Researcher: A tryptophan on one of the target's helices sits at the heart of this site, flanked by charged residues. The target is an RNA polymerase sigma-70 region 4 domain-containing protein from Chloroflexota, and the binder is a 74-residue minibinder.

Target: MPNISDNTLHQLDALNNWLGAVYGEGTAFGTLLLDAGFSEAEIEQIKRQHLSEFLQAVIDLMAGYTDLSNEWRNRLMVQHYGLIDGKPVALHAIGDSVGVNEHRIRQLVKKRLDLYRDPKRQAKFQYDFAAIGRRLLDNESSSQG

Starting binder: SSARKAGKRKSQEELMETAERWLKIALARGYSRADALEKVRAAIRDMLSELSNGSESVLAHNIAVLERVLKELQ

Backbone model:
């Protein structure tokens, strides 16, 4: 059986925190996929066999929604939540690292997060999020031969 | 309100990594290499301006580093 690294599990926790911030308390990886029509067995298969690939695809999806001029702002949000490595970074630490105060980092991150709280963006993200899961499951079926 | 921090001076290695990453993104979106480099220039200049926090000397340093990086990527 493949082993899921602690780092990947921490990335899943980070995603769940981000999903809760966007969709509201109680929304997580599994509940979003259930709402999109995945079975519990399919969700478990993604977690056991494709979790790292899924998480990377979500990061890529967020970048794909972002104009190039705003990619650095997107990266601040991703870093704060710890989506890349499962290690959230406090706003003051981000500010220290780039040389601006925490208030400014907070504003930048909040603005990026608020873009996802728009109902049309929430619906599109949920659709694209589910499409990642379908793609990974389809690839699994193809490779089992 | 707290006192404003001056921005940080960036190394050539740091901006090269950023420029290469953003160039890859722009190329994947279908821009020609020349157009992609111009969009990367504009985007990094925006970031450097925002993160200079009003320090003209930090901004001037970082722009000079950016131009060296972009020359290498051409």
């Amino acid at each position: 059986m493949p082993n899921i690294s602690d780092n990947t599990l921490h990335q899943l926790d980070a995603l769940n925190n981000w999903l809760g911030a966007v969709y509201g308390e109680g929304t997580a990886f599994g509940t979003l996929l259930l709402d999109a029509g995945f079975s519990e067995a399919e969700i478990e298969q993604i977690k056991r066999q494709h979790l790292s690939e899924f998480l990377q695809a979500v990061i890529d999806l967020m970048a794909g929604y972002t104009d190039l001029s705003n990619e650095w702002r997107n990266r601040l949000m991703v870093q704060h939540y710890g989506l890349i490595d499962g290690k959230p970074v406090a706003l003051h630490a981000i500010g220290d690292s780039v040389g601006v105060n925490e208030h400014r980092i907070r504003q930048l991150v909040k603005k990026r997060l608020d873009l996802y709280r728009d109902p049309k963006r929430q619906a599109k993200f949920q659709y694209d999020f589910a499409a990642i899961g379908r793609r990974l499951l389809d690839n699994e079926s193809s490779s089992q031969g | 309100s707290s006192a404003r921090k001056a921005g940080k001076r960036k190394s050539q290695e740091e901006l090269m990594e950023t420029a290469e990453r953003w160039l890859k993104i722009a190329l994947a979106r279908g821009y020609s290499r020349a157009d992609a480099l111009e969009k990367v220039r504009a985007a990094i200049r925006d970031m450097l301006s925002e993160l200079s926090n009003g320090s003209e000397s930090v901004l001037a340093h970082n722009i000079a580093v950016l131009e060296r990086v972009l020359k290498e990527l051409q």

Modeller: Every structure here is computed, and each outcome is inferred from a prediction of the interface, not measured. That tryptophan, target W72, meets binder W22 on helix 1 and D46, M47, E50 and L51 on helix 2. Each mutant is compared with the best design so far, the reference.

Researcher: Binder loop residue A6 grazes target G99. Is A6E worth making?

Modeller: Not for binding; no change is expected. The glutamate also just brushes G99, and the starting design remains the reference.

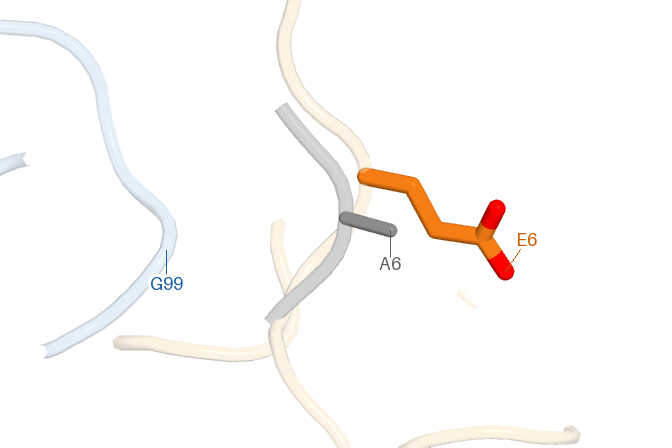
A6E beside target G99, with the old side chain gray, the new one orange and the target blue. Dashes in these pictures mark polar contacts in a single prediction; some don't hold up in repeat predictions, and the text doesn't count them.

Researcher: Binder W22 rests against target E71 and W72, while S52 on helix 2 has no lasting contact. Would W22L+S52A bind less well?

Modeller: No, it is predicted to bind better, and becomes the reference. L22 lies against target L68 and E71, and A52 stays free. Binder R21 gains a salt bridge to E71, and binder I25 reaches L68. The smaller leucine may let helix 1 settle closer, though neither mutation is tested alone.

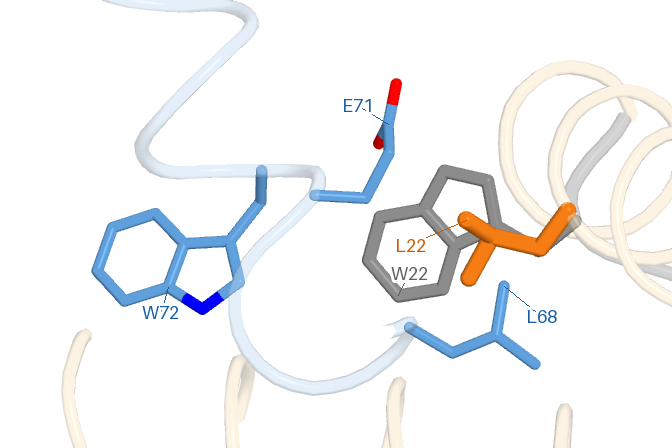
W22L with target L68, E71 and W72.

Researcher: Binder loop residue K10 skims target S97 and V98, and L51 sits against W72, V98 and V100. Is K10Q+L51S likely to gain or lose affinity?

Modeller: Likely neither; predicted affinity holds, and the reference stays. Q10 and S51 touch the target only lightly. Binder A43 loses target L68 and binder E50 its salt bridge to target R73, but a new hydrogen bond from binder K8 to the S97 backbone may compensate.

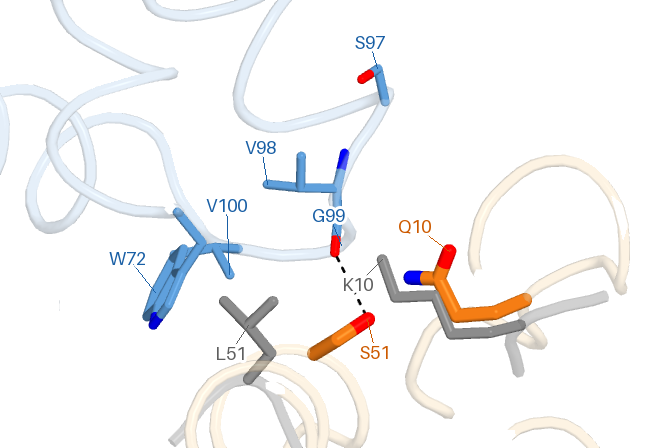
L51S and K10Q with target W72, S97, V98, G99 and V100.

Researcher: Binder R21, on helix 1, pairs with target E71 and leans on the like-charged R75, while M47 contacts W72. Does R21K+M47F make a weaker binder?

Modeller: Yes, much weaker in the prediction. K21 loses the salt bridge but stays near R75, plausibly leaving repulsion unbalanced. F47 still meets W72, but binder L51 no longer does, and the binder's I25 and E50 lose target E71 and R73 respectively. Either mutation could be responsible.

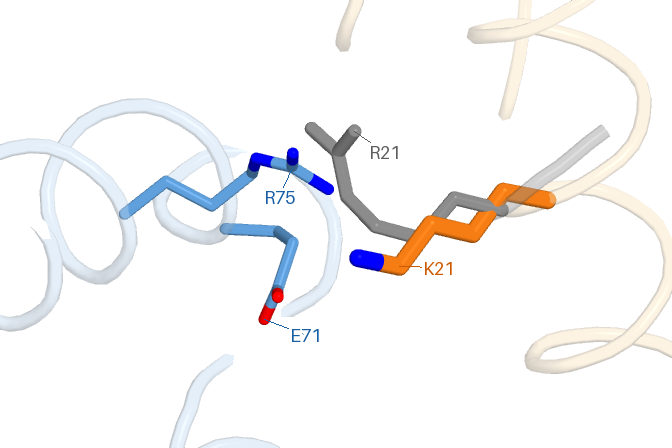
R21K with target E71 and R75.

Researcher: What about R21Y+L51E, replacing the arginine beside target E71 and the leucine on W72, V98 and V100? Worth it?

Modeller: Probably not; binding is predicted to fall. Y21 hydrogen-bonds to target E71 and R75, and E51 keeps the valines but leaves W72. Binder A43 and E50 lose target L68 and R73. Giving up a charge pair, or putting a carboxylate against valines, may be the cost.

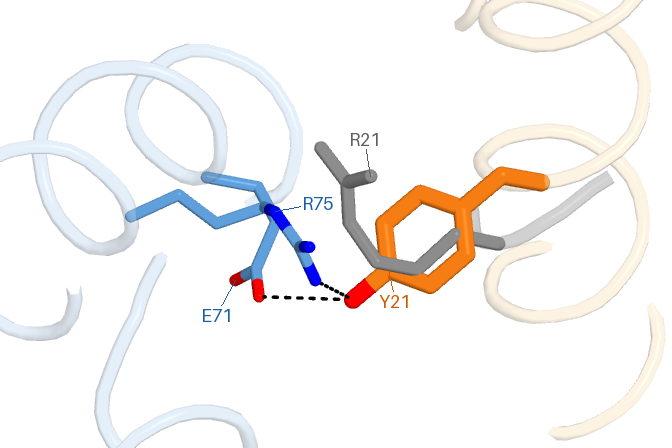
R21Y with target E71 and R75.

Researcher: Binder loop residue K8 hydrogen-bonds to the target's D96 backbone and touches G99, and A43 on helix 2 meets L68. Would K8R+A43Y bind less well?

Modeller: Yes, far less well, as modelled. R8 bonds to the target's S97 backbone instead, and Y43 lies against L68 and S69. A ring may be too bulky where alanine fitted, but the two effects cannot be separated.

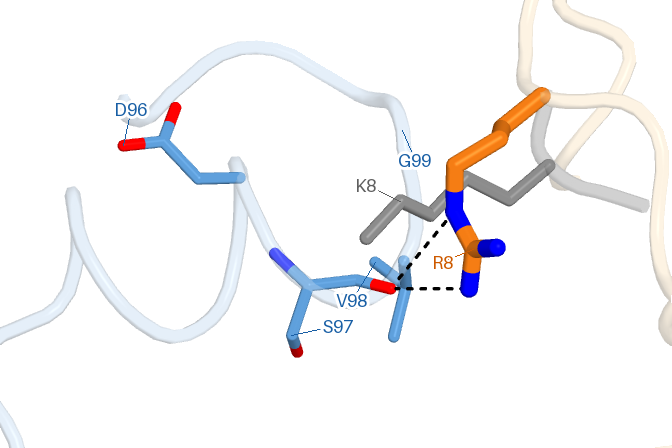
K8R with target D96, S97, V98 and G99.

Researcher: Binder R29, on helix 1, hydrogen-bonds to the backbone of target A63 and T66, and L51 covers W72 and the valines. Assess whether R29Y+L51G gains or loses affinity.

Modeller: A large loss is predicted. Both new residues make only glancing contact. Binder A43 and E50 again lose target L68 and R73, although binder K10 gains a bond to the S97 backbone. Glycine may loosen helix 2, or tyrosine may fit poorly.

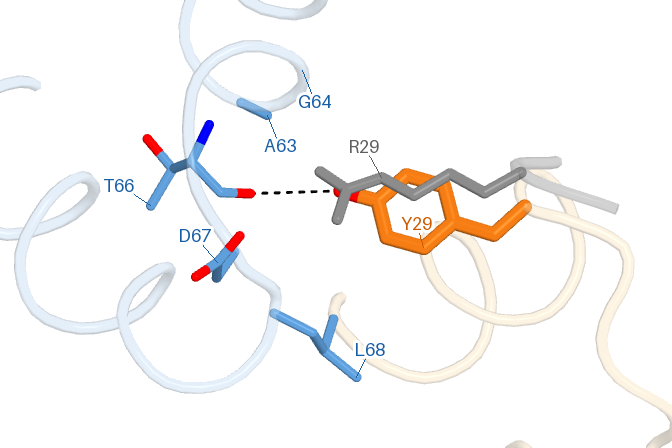
R29Y with target A63, G64, T66, D67 and L68.

Researcher: Does R29H alone, replacing the arginine that holds target A63 and T66, weaken the binder?

Modeller: No, predicted binding is about unchanged, and the reference stays. H29 has no stable contact, and binder I25 slips off target E71. The arginine's hydrogen bonds therefore seem dispensable.

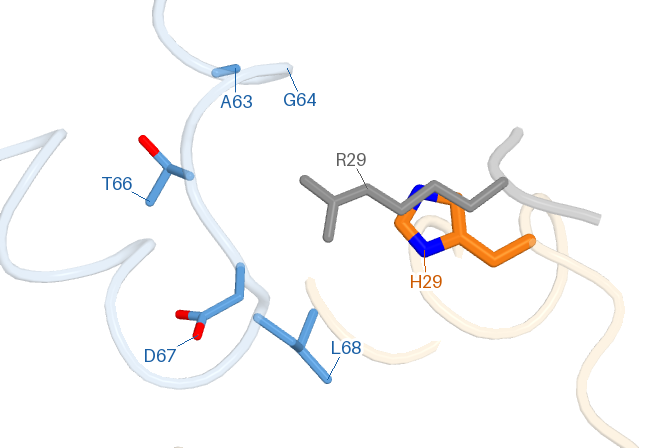
R29H with target A63, G64, T66, D67 and L68.

Researcher: Binder T18, on helix 1, has no regular partner, and R29 still holds target A63 and T66. Is T18V+R29K worth it?

Modeller: Probably, yes. A gain in binding is predicted, and both mutations join the reference. V18 makes no steady contact, while K29 hydrogen-bonds to the backbone of target G64. These contacts don't reveal which mutation helps.

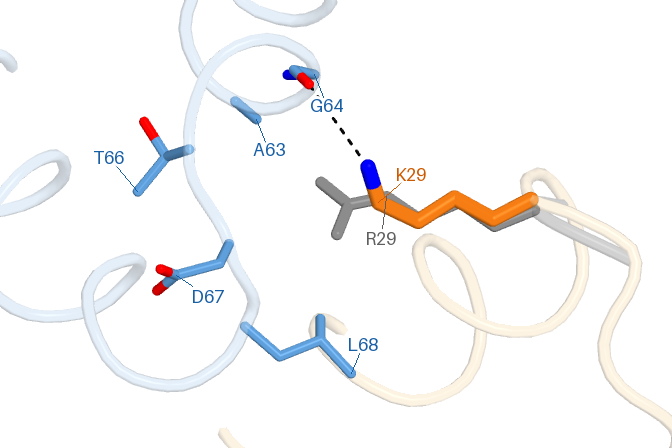
R29K with target A63, G64, T66, D67 and L68.

Researcher: Binder K8 now bonds to the target's D96 backbone and lies along V98 and G99, while L51 touches W72 and V98. Would K8R+L51V bind less well?

Modeller: Yes, weaker binding is expected. R8 keeps the packing without the hydrogen bond, V51 touches W72 and V100, and binder R21 no longer nestles against target E71. Valine's shorter reach or arginine's bulkier tip might shift the fit.

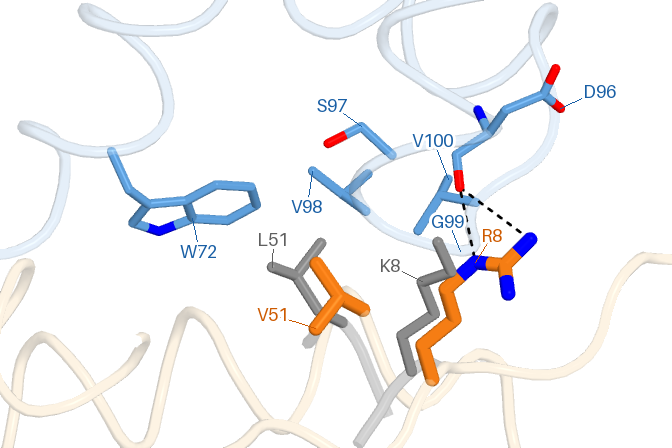
K8R and L51V with target W72, D96, S97, V98, G99 and V100.

Researcher: Binder L22 sits against target L68 and E71. Is L22Y likely to gain or lose affinity?

Modeller: It is predicted to lose affinity. Y22 keeps both neighbours and adds a hydrogen bond to the target's W72 backbone, yet binder R21 loses its packing on E71. A large ring may keep helix 1 from seating well, which would also fit the earlier tryptophan.

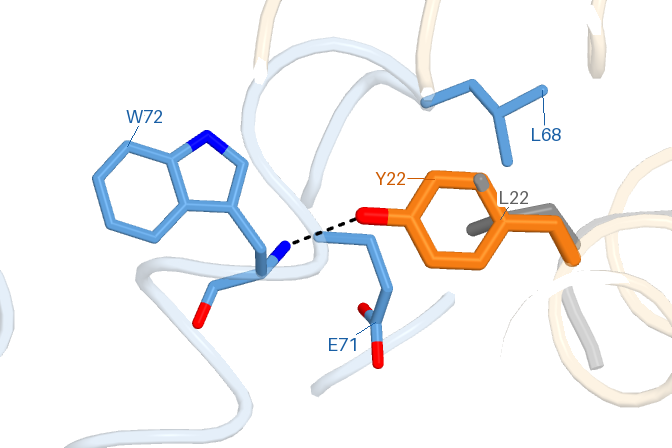
L22Y with target L68, E71 and W72.

Researcher: Binder D46, on helix 2, forms a salt bridge with target R73. Does D46E make a weaker binder?

Modeller: No, a stronger one by prediction, and E46 enters the reference. It makes the same salt bridge, so the contacts alone don't explain the gain. The extra methylene may let the charges meet more comfortably, and glutamate generally suits a helix better than aspartate.

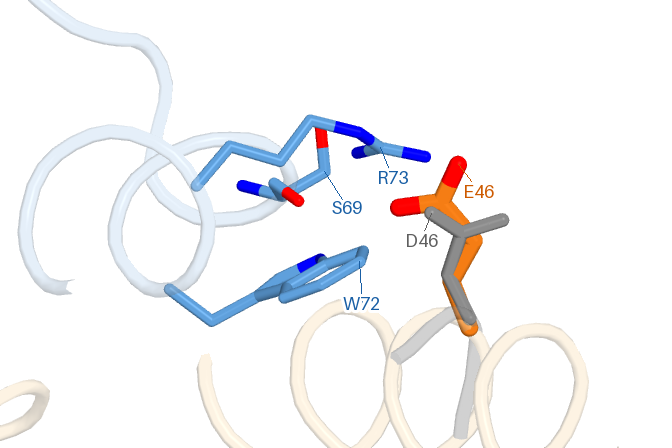
D46E with target S69, W72 and R73.

Researcher: Consider E46Y+M47Q, changing the binder's partner for target R73 and its methionine on W72. Worth it?

Modeller: Probably not; binding is predicted to fall steeply. The mutant cannot be placed reliably on the target, so its contacts are unknown. Removing a charge pair while making its nonpolar neighbour polar may undermine the grip of helix 2.

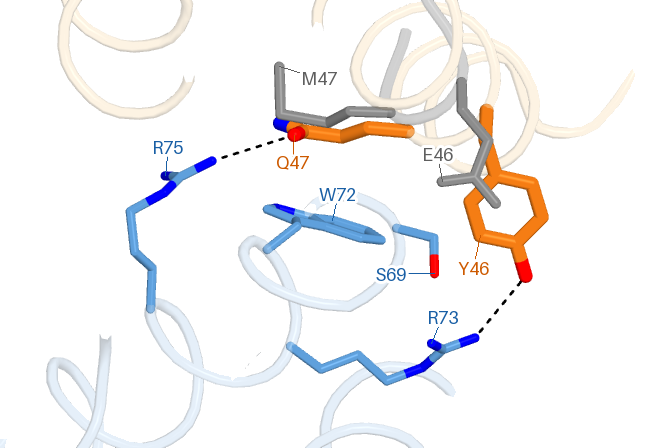
E46Y and M47Q with target S69, W72, R73 and R75.

Researcher: Binder K71, on helix 3, has no persistent contact with the target. Would K71A bind less well?

Modeller: No, it is expected to bind about as well, and the reference stays. The alanine is equally uninvolved, as befits a position away from the interface.

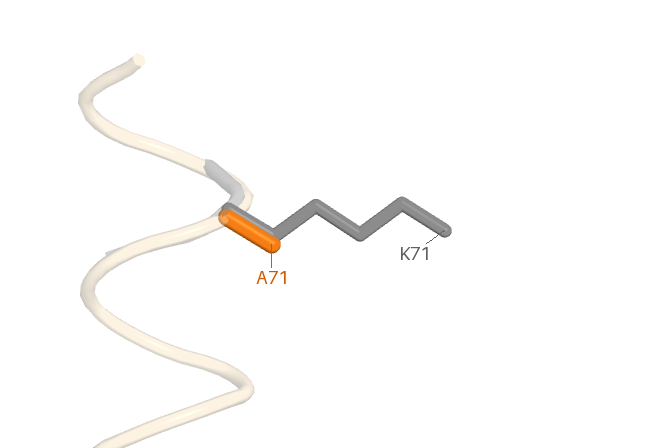
K71A, with no target residue near enough to draw.

Researcher: With E46 in place, binder L22 still meets target L68 and E71. Does L22Y gain or lose affinity in this background?

Modeller: It again loses predicted affinity. Y22 makes the same packing and the same bond to the target's W72 backbone, this time with nothing lost elsewhere. That points to the ring's own fit more than to binder R21.

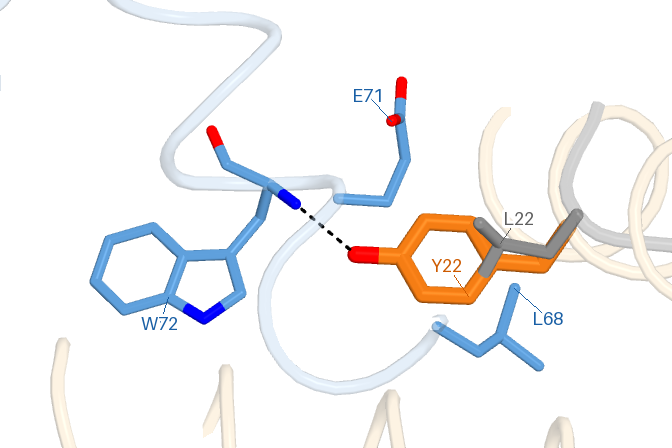
L22Y with target L68, E71 and W72.

Researcher: Binder K8 engages target D96, V98 and G99, while K29 now only skims G64 and T66. Does K8D+K29R weaken the binder?

Modeller: Yes, greatly, in the prediction. R29 regains its bonds to the target's A63 and T66 backbone, but D8 finds no partner and the binder shifts. Binder K5 loses target D96, G99 and V100, while binder L51 picks up V100. Repulsion between D8 and D96 could be dislodging the loop, though K8D is not tested alone.

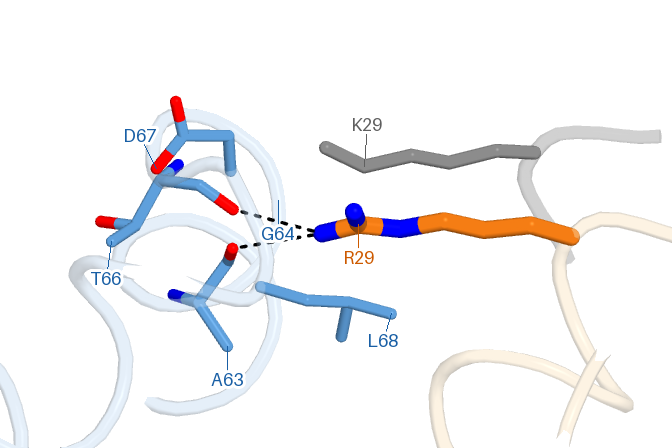
K29R with target A63, G64, T66, D67 and L68.

Researcher: Binder E17, on helix 1, just reaches target R75. Is E17Y worth making?

Modeller: Probably not; a fall in binding is predicted. Y17 touches R75 just as faintly, so contacts offer little explanation. The glutamate's charge may help offset the closeness of binder R21 to target R75.

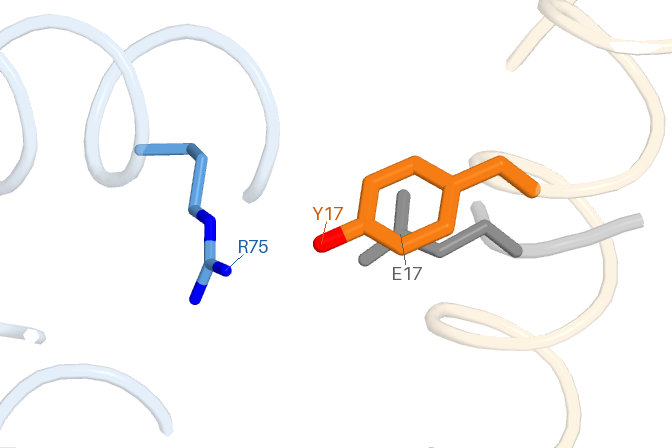
E17Y with target R75.

Researcher: Binder A6 still grazes target G99. Would A6S bind less well?

Modeller: No, about as well, as computed, and the reference stays. S6 has no lasting contact, and binder K8 loses its bond to the target's D96 backbone, suggesting that this bond alone matters little.

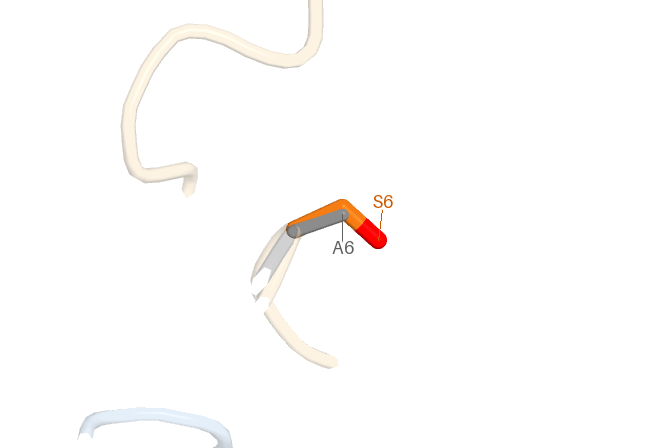
A6S, with no target residue near enough to draw.

Researcher: Which design comes out best overall?

Modeller: The one carrying T18V+W22L+R29K+D46E+S52A. It is predicted to bind far better than the start, with a confidently modelled interface.

Final binder: SSARKAGKRKSQEELMEVAERLLKIALAKGYSRADALEKVRAAIREMLSELANGSESVLAHNIAVLERVLKELQ

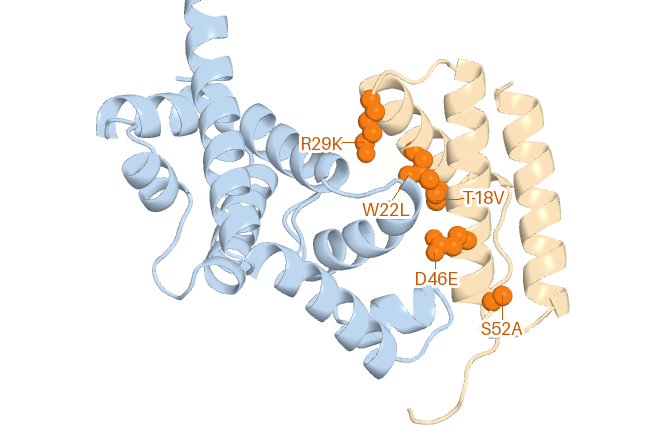
The final complex, with the target pale blue, the binder pale orange and side chains that differ from the start as orange spheres.

Researcher: What does this target want from a binder?

Modeller: The predictions favor compact nonpolar side chains around target L68, supplied by binder L22, I25, A26 and A43, with M47 and L51 against target W72. Around these they favor complementary charges: binder E46 for target R73, E50 for R104, R21 for E71 and K5 for D96. Binder K8 lies along target V98 and G99, and E17 is worth keeping near target R75. Binder positions 6 and 71 tolerate the mutations tried, and position 29 need not be arginine.

They disfavor tyrosine at binder positions 17 and 22, even when it adds a hydrogen bond at 22. Less certainly, because the mutations come in pairs, they disfavor replacing K8 or R21, bulk at 43, glycine at 51, and giving up E46 and M47 together.